# Nanobody swaps against an Actinomycetes HTH luxR-type domain

A loop leucine, flanked by a methionine and another leucine, marks a hydrophobic stretch in an otherwise arginine-rich site. It belongs to the target, an HTH luxR-type domain-containing protein from Actinomycetes, and the sequence shown may be just one domain.

Target sequence: MTRGGHRRRTEPPAPLERDDLALLALVAQGLTVEAVGRRMLLSERTVRRRLRTVCSALEVATPIEAVVWAVRRDLI

Starting nanobody: QLQLVESGGGLVQAGGSMRLSCAASGSTDTFSGGWHRQAPGKQRELVAAILGGETDYDDSVKGRFTISRDNTKNTVYLQMNSLKVEDTAVYYCARVAYSDFFRAYWGQGTQVTVSS

The two are predicted to dock like this:
């Protein structure tokens, strides 16, 4: 995937939902995807799917990058 | 402290429908919501959950049950269609509260009995 010289993401995308911020907060604590699922009462499969969607929306490759994105903006 | 109020439940014939509701009060900072069930002698199991735009269903209820959320009423619903005798269980709503260290809160449970 190529990123041209101008990102439409210079402003944060439309705010992630609070559920997404909660998800990233748990990832930031170093929990495994399985442990995140237990804490949020979701299957591991659904946690992985939501993390993928969040990463795509933020145009980052990994959940850790999404965590960094959120921490830098004081969202978590 | 978060309080969960369940409504719905009761007796229904096989093939019938029922809607469960779970309203939360006492806190507006709740994340993820869902329904679990426990049949006699079995472990409590996830039925359906909702997180953001994602839904999570047990394979045994896919296509028959629908979870939805009304954030303005802080309420989660479970629409149960094409009910089977095997769906007989105590149904518990659960909510996870971000502001309470991701503590899970559980309703007291409501009996759903599907007769043949």
């Amino acid at each position: 995937m190529t990123r041209g010289g101008h990102r439409r993401r210079t402003e944060p995308p439309a705010p992630l939902e609070r559920d997404d911020l909660a998800l990233l907060a748990l990832v930031a604590q170093g929990l495994t995807v399985e442990a995140v699922g237990r804490r949020m009462l979701l299957s591991e499969r659904t946690v992985r799917r939501r993390l993928r969607t969040v990463c795509s929306a933020l145009e980052v490759a990994t959940p850790i990058e999404a965590v960094v994105w959120a921490v830098r903006r004081d969202l978590i | 402290q978060l309080q969960l109020v369940e409504s719905g439940g009761g007796l229904v014939q096989a093939g019938g429908s029922m809607r469960l509701s779970c309203a939360a009060s006492g806190s507006t900072d709740t994340f993820s919501g869902g329904w679990h069930r426990q049949a006699p002698g079995k472990q409590r199991e996830l039925v359906a959950a909702i997180l953001g735009g994602e839904t999570d269903y047990d394979d045994s209820v896919k296509g028959r049950f629908t979870i939805s959320r009304d954030n303005t009423k802080n309420t989660v619903y479970l629409q149960m269609n094409s009910l089977k005798v095997e769906d007989t269980a105590v149904y518990y709503c659960a909510r996870v509260a971000y502001s309470d260290f991701f503590r899970a809160y559980w309703g007291q449970g409501t009996q759903v009995t599907v007769s043949s």

Numbering is sequential along each chain and follows no antibody scheme. All structures and binding outcomes here are computational estimates, and none has been measured.

In the starting model, which is the first working design, the binder's CDR3 and framework W106 cover the target's M40 and L41, and CDR3 also reaches target A22 and L26. CDR1 lies near target R18 and D19, while CDR2 faces target S43, T46, R49 and R50.

## F31→V

The CDR1 swap F31→V leaves predicted binding about the same. Phenylalanine rests against target R18, D19 and A22, whereas the smaller valine gives up R18 and reaches target M40. The trade appears even, and the working design stays as it is.

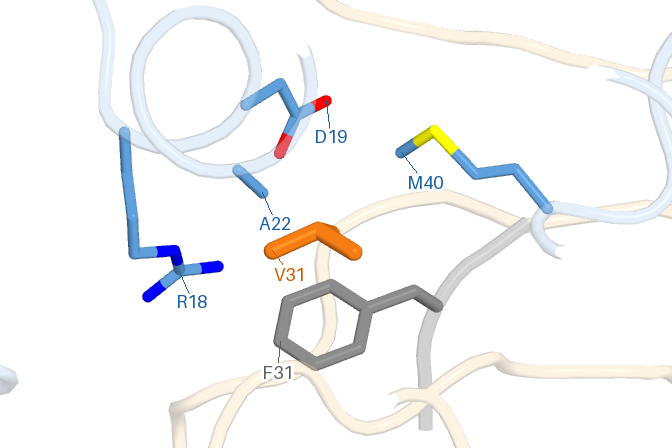
F31→V near target R18, D19, A22 and M40, with the old side chain gray, the new one orange and target residues blue. Each close-up shows one of several predicted models, with close polar atoms joined by dashes; a bond that most other predictions lack is treated as absent in the text.

## G52→K/D56→T

G52→K/D56→T, both in CDR2, is strongly disfavored by the calculation. In the working design, the G52 backbone hydrogen-bonds to target D19, and D56 to target S43 and T46. The candidate cannot be placed reliably, so its contacts are unknown. Lysine may crowd the glycine's space, or threonine may fail to replace the aspartate's bonds. Neither swap is kept.

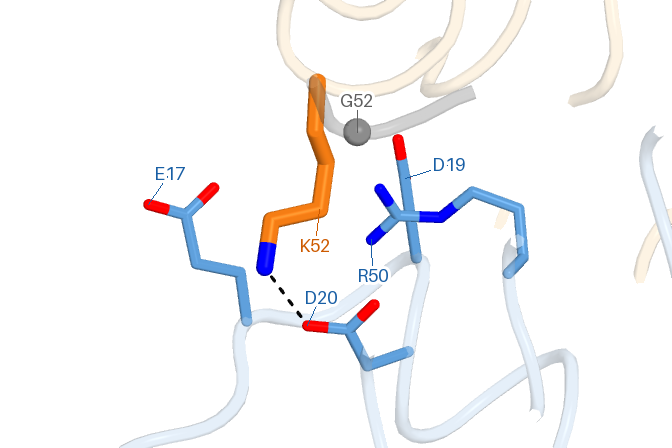
G52→K with target E17, D19, D20 and R50.

## S32→L/F101→Q

The calculation is essentially indifferent to S32→L/F101→Q. In CDR1, serine's hydrogen bond to the target M40 backbone gives way to leucine packing against target M40 and L42. In CDR3, position 101 loses its backbone bond to target R39 and finds no lasting replacement. Gains and losses may cancel, and the pair is set aside.

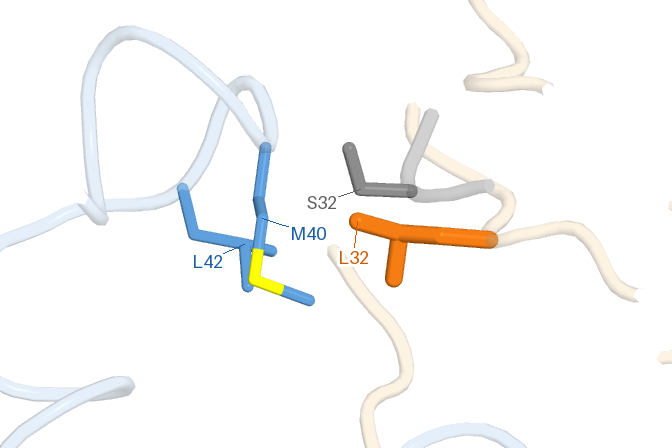
S32→L beside target M40 and L42.

## D56→S/A104→L

The D56→S/A104→L candidate is a far poorer predicted binder and is dropped. Beforehand, D56 bonds to target S43 and T46, while A104 in CDR3 only grazes target L41. Afterward there is no dependable model of the complex. Losing the aspartate again casts suspicion on that swap, but the leucine could also be responsible.

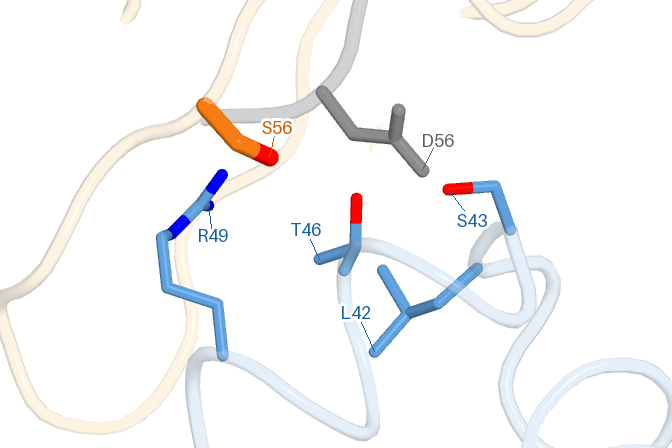
D56→S among target L42, S43, T46 and R49.

## D29→Y

D29→Y in CDR1 is expected neither to help nor to hurt. A salt bridge with target R18 becomes ring packing against the same arginine. Arginine accommodates both acidic and aromatic partners, which may explain the tie. The working design keeps D29.

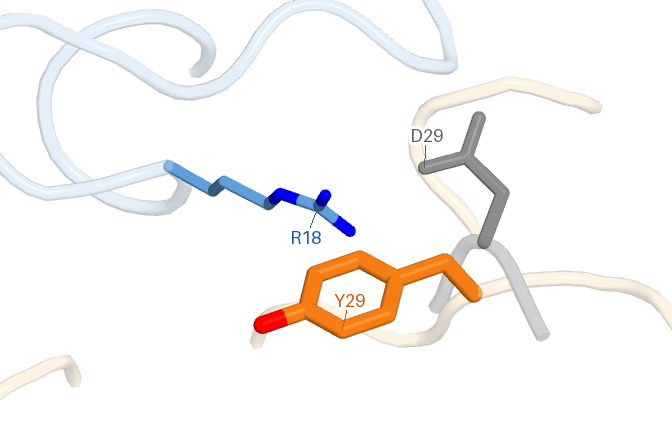
D29→Y next to target R18.

## T55→L

T55→L in CDR2 is predicted to strengthen binding. Either residue bonds to target R49 through its backbone, so the local contact does not explain the gain. New packing appears elsewhere: binder H36 meets target L41, binder L46 meets target L42, and binder D56 meets target S43. The leucine may act indirectly, by changing how the nanobody sits. It joins the working design.

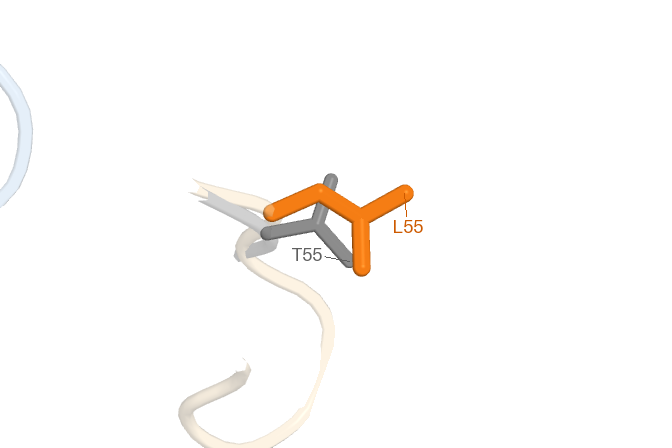
T55→L, with no target residue near enough to be drawn.

## Y98→R/F102→L

The CDR3 pair Y98→R/F102→L is expected to hurt. Tyrosine lies against target A22, whereas arginine forms a salt bridge with target D19 but presses close to the positive target R18. At 102, leucine retains target L26 and loses phenylalanine's contacts with target A22 and M40. The salt bridge from binder D59 to target R45 also disappears. Repulsion and lost contacts are both plausible costs, and the candidate is discarded.

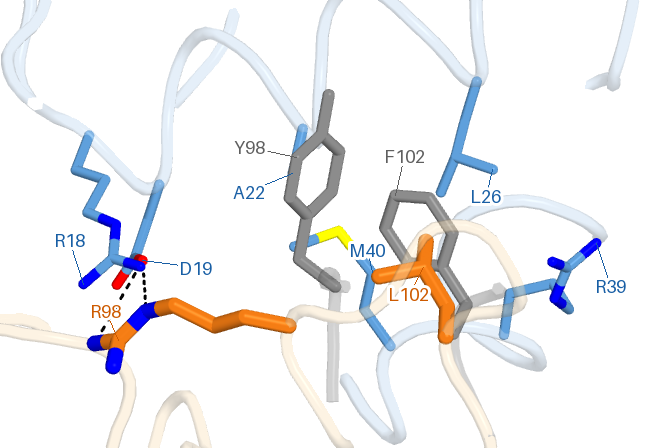
Y98→R/F102→L with target R18, D19, A22, L26, R39 and M40.

## F31→W/A104→W

F31→W/A104→W is predicted to weaken binding greatly. In the working design, F31 now only brushes target D19, as A104 does target L41. With tryptophans in their place, no trustworthy arrangement emerges. One or both rings may be too bulky, and neither is carried forward.

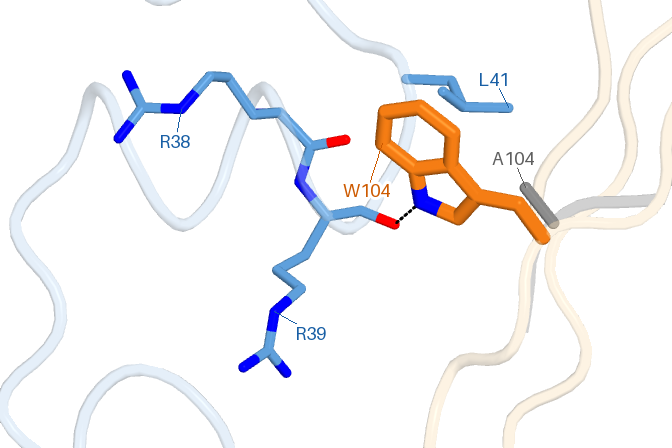
A104→W near target R38, R39 and L41.

## S32→V/A104→Q

S32→V/A104→Q is favored by the calculation. Valine exchanges serine's bond to the target M40 backbone for hydrophobic contact with target L42. Glutamine extends beyond alanine's reach, lying along target L41 and hydrogen-bonding to the backbone of target R38 and R39. Each suits its surroundings, though their contributions cannot be separated here. Both enter the working design alongside L55.

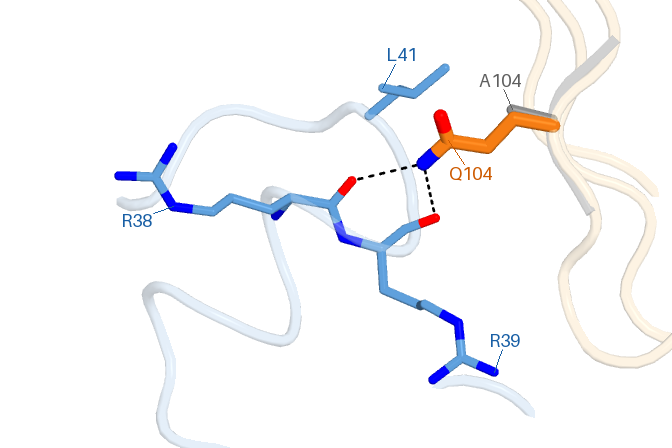
A104→Q with target R38, R39 and L41, the old binder superimposed on the new pose.

## F31→V/F102→V

With F31→V/F102→V, the candidate is a better predicted binder and becomes the working design. V31 settles against target R18 and D19, where phenylalanine hardly makes contact. V102 keeps target L26, gives up target A22, and gains target M40 and a backbone bond to target R39. Binder Y98 also picks up target L21 and A25, while losing a bond to target D19.

Smaller side chains may let the loops fit more closely. The earlier tie for F31→V hints that position 102 matters more, but that comparison rests on a different background.

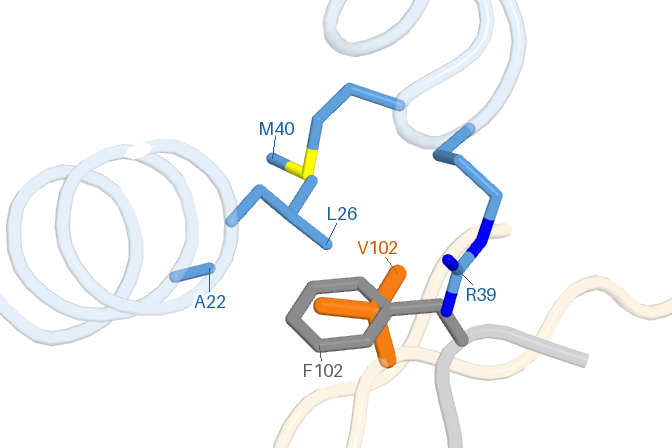
F102→V among target A22, L26, R39 and M40.

## V96→Y

The calculation heavily disfavors V96→Y in CDR3. Valine sits against target M40 and L41, whereas tyrosine leaves L41 and meets target R39 and M40. Binder V102 also loses its hold on target L26, R39 and M40. The large ring probably displaces the neighboring part of CDR3, and V96 stays.

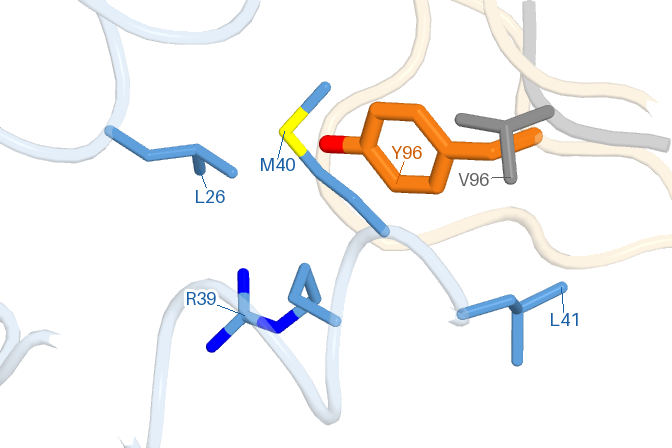
V96→Y with target L26, R39, M40 and L41.

## G53→D/S99→G

G53→D/S99→G makes no clear difference to predicted binding. In CDR2, aspartate adds a salt bridge with target R50 where glycine has no stable contact. In CDR3, serine and glycine alike only skim target R18. The new bridge may add little because binder E54 already pairs with that arginine. The working design is unchanged.

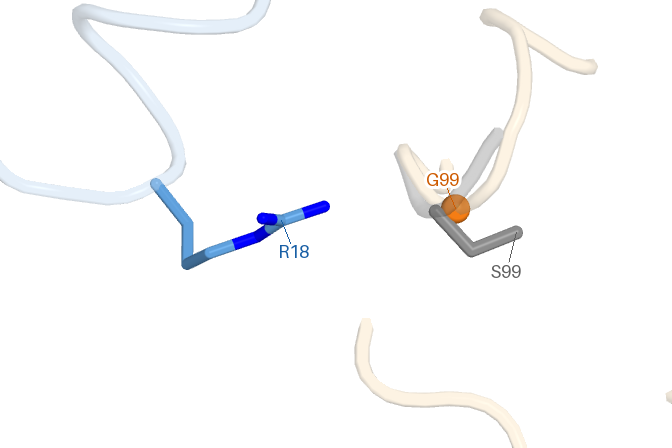
S99→G near target R18.

## Q104→S

Predicted binding holds roughly steady with Q104→S. Serine loses the bonds to the backbone of target R38 and R39 and scarcely reaches target L41, which also loses contact with binder H36. Those interactions therefore seem dispensable here, and S32→V may have supplied much of the earlier paired gain. Q104 is retained.

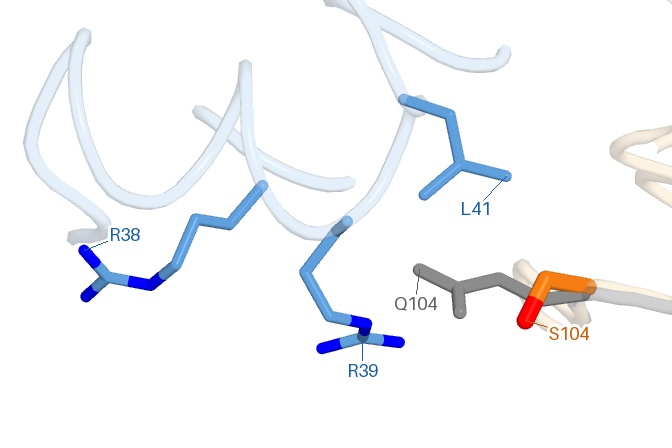
Q104→S beside target R38, R39 and L41.

## Y57→A/Q104→M

Y57→A/Q104→M gives a poorer predicted binder and is not adopted. In CDR2, position 57 loses its backbone bond to target R45. Methionine still touches target L41 but lacks glutamine's hydrogen bonds, and binder V102 loses its bond to target R39. Since serine is tolerated at 104, the cost more likely comes from removing tyrosine or accommodating methionine than from losing the amide.

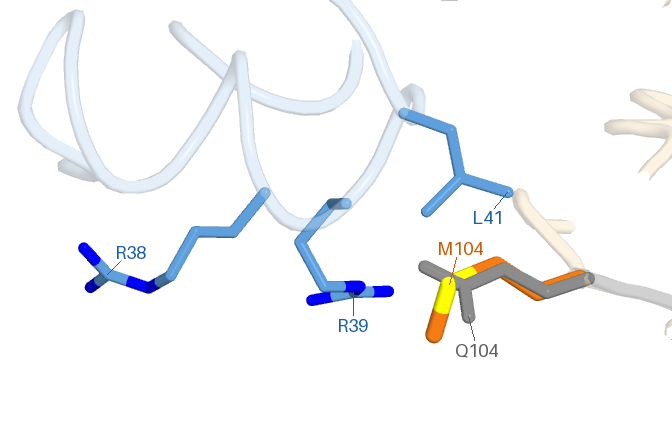
Q104→M with target R38, R39 and L41.

## V102→E/Q104→I

V102→E/Q104→I is expected to hurt badly. Glutamate lies against target R39, abandoning valine's backbone bond there and its packing with target L26 and M40. Isoleucine keeps only target L41, and binder Y98 slips off target A25. A charge at a hydrophobic patch is a likely cause, although isoleucine may contribute. Both swaps are rejected.

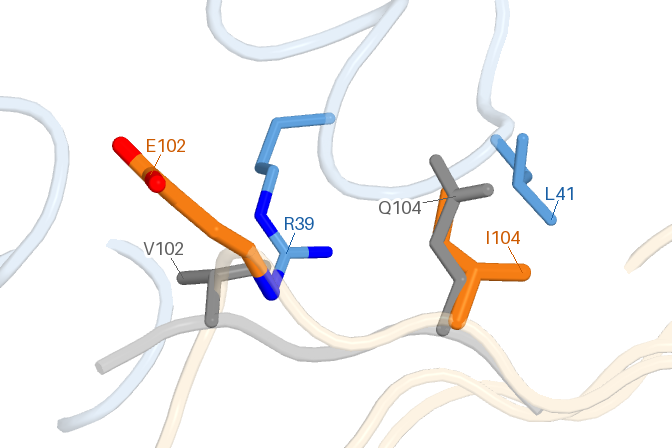
V102→E/Q104→I with target R39 and L41, the old binder superimposed on the new pose.

## T30→V/E54→D

T30→V/E54→D comes out about level in the calculation. Position 30 in CDR1 has no persistent target contact either way. In CDR2, the shorter acid keeps the salt bridge with target R50 but loses target R49, while binder D29 gains a bridge to target R18. These shifts may offset each other, and the pair is not kept.

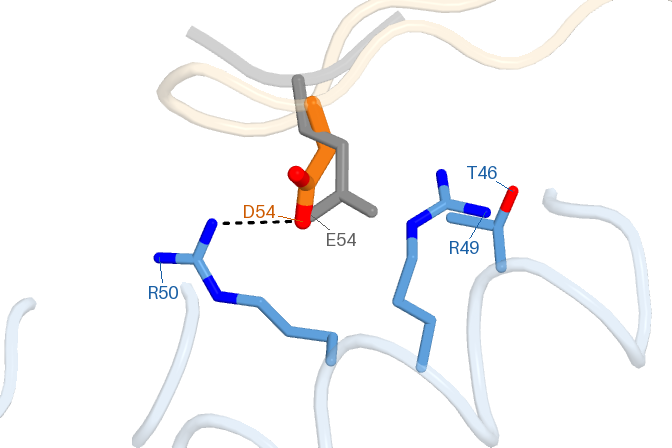
E54→D near target T46, R49 and R50.

## The resulting design and what the target wants

The best design overall carries F31→V/S32→V/T55→L/F102→V/A104→Q. It is a far better predicted binder than the start, and its interface is modelled with confidence.

Final sequence: QLQLVESGGGLVQAGGSMRLSCAASGSTDTVVGGWHRQAPGKQRELVAAILGGELDYDDSVKGRFTISRDNTKNTVYLQMNSLKVEDTAVYYCARVAYSDFVRQYWGQGTQVTVSS

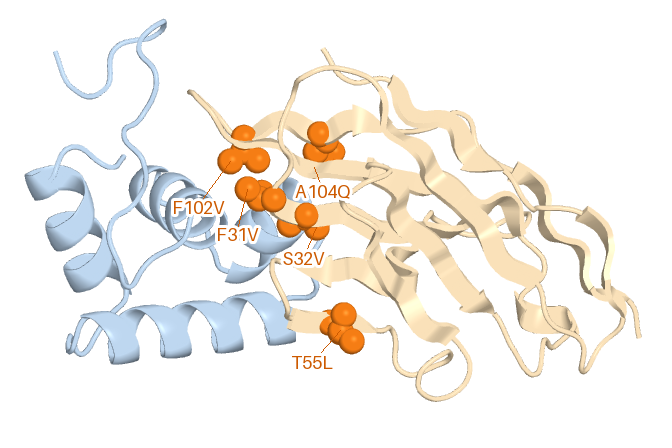
The whole final complex, with the target pale blue, the binder pale orange and side chains that differ from the start as orange spheres.

The predictions favor compact hydrophobic side chains around the target's M40, L41 and L42. Binder V32, V96 and V102 provide them, supported by framework H36, L46 and W106, while binder Y98 covers target L21, A22 and A25. The evidence for staying small is clearest at 96, where tyrosine alone is very costly. Valine suffices at 31, and glutamine or serine serves at 104.

Along CDR2, the favored designs keep acids facing the target's polar and basic residues: binder E54 toward target R49 and R50, and binder D56 toward target S43, R45 and T46. They also retain binder L51, G52 and Y57, and leucine is preferred to threonine at 55. An added salt bridge from position 53 brings no evident benefit.

The predictions argue against bulk at 96. More tentatively, because these swaps come only in pairs, they discourage arginine at 98, glutamate at 102, large hydrophobic residues at 104, tryptophan at 31, and replacing binder G52, D56 or Y57.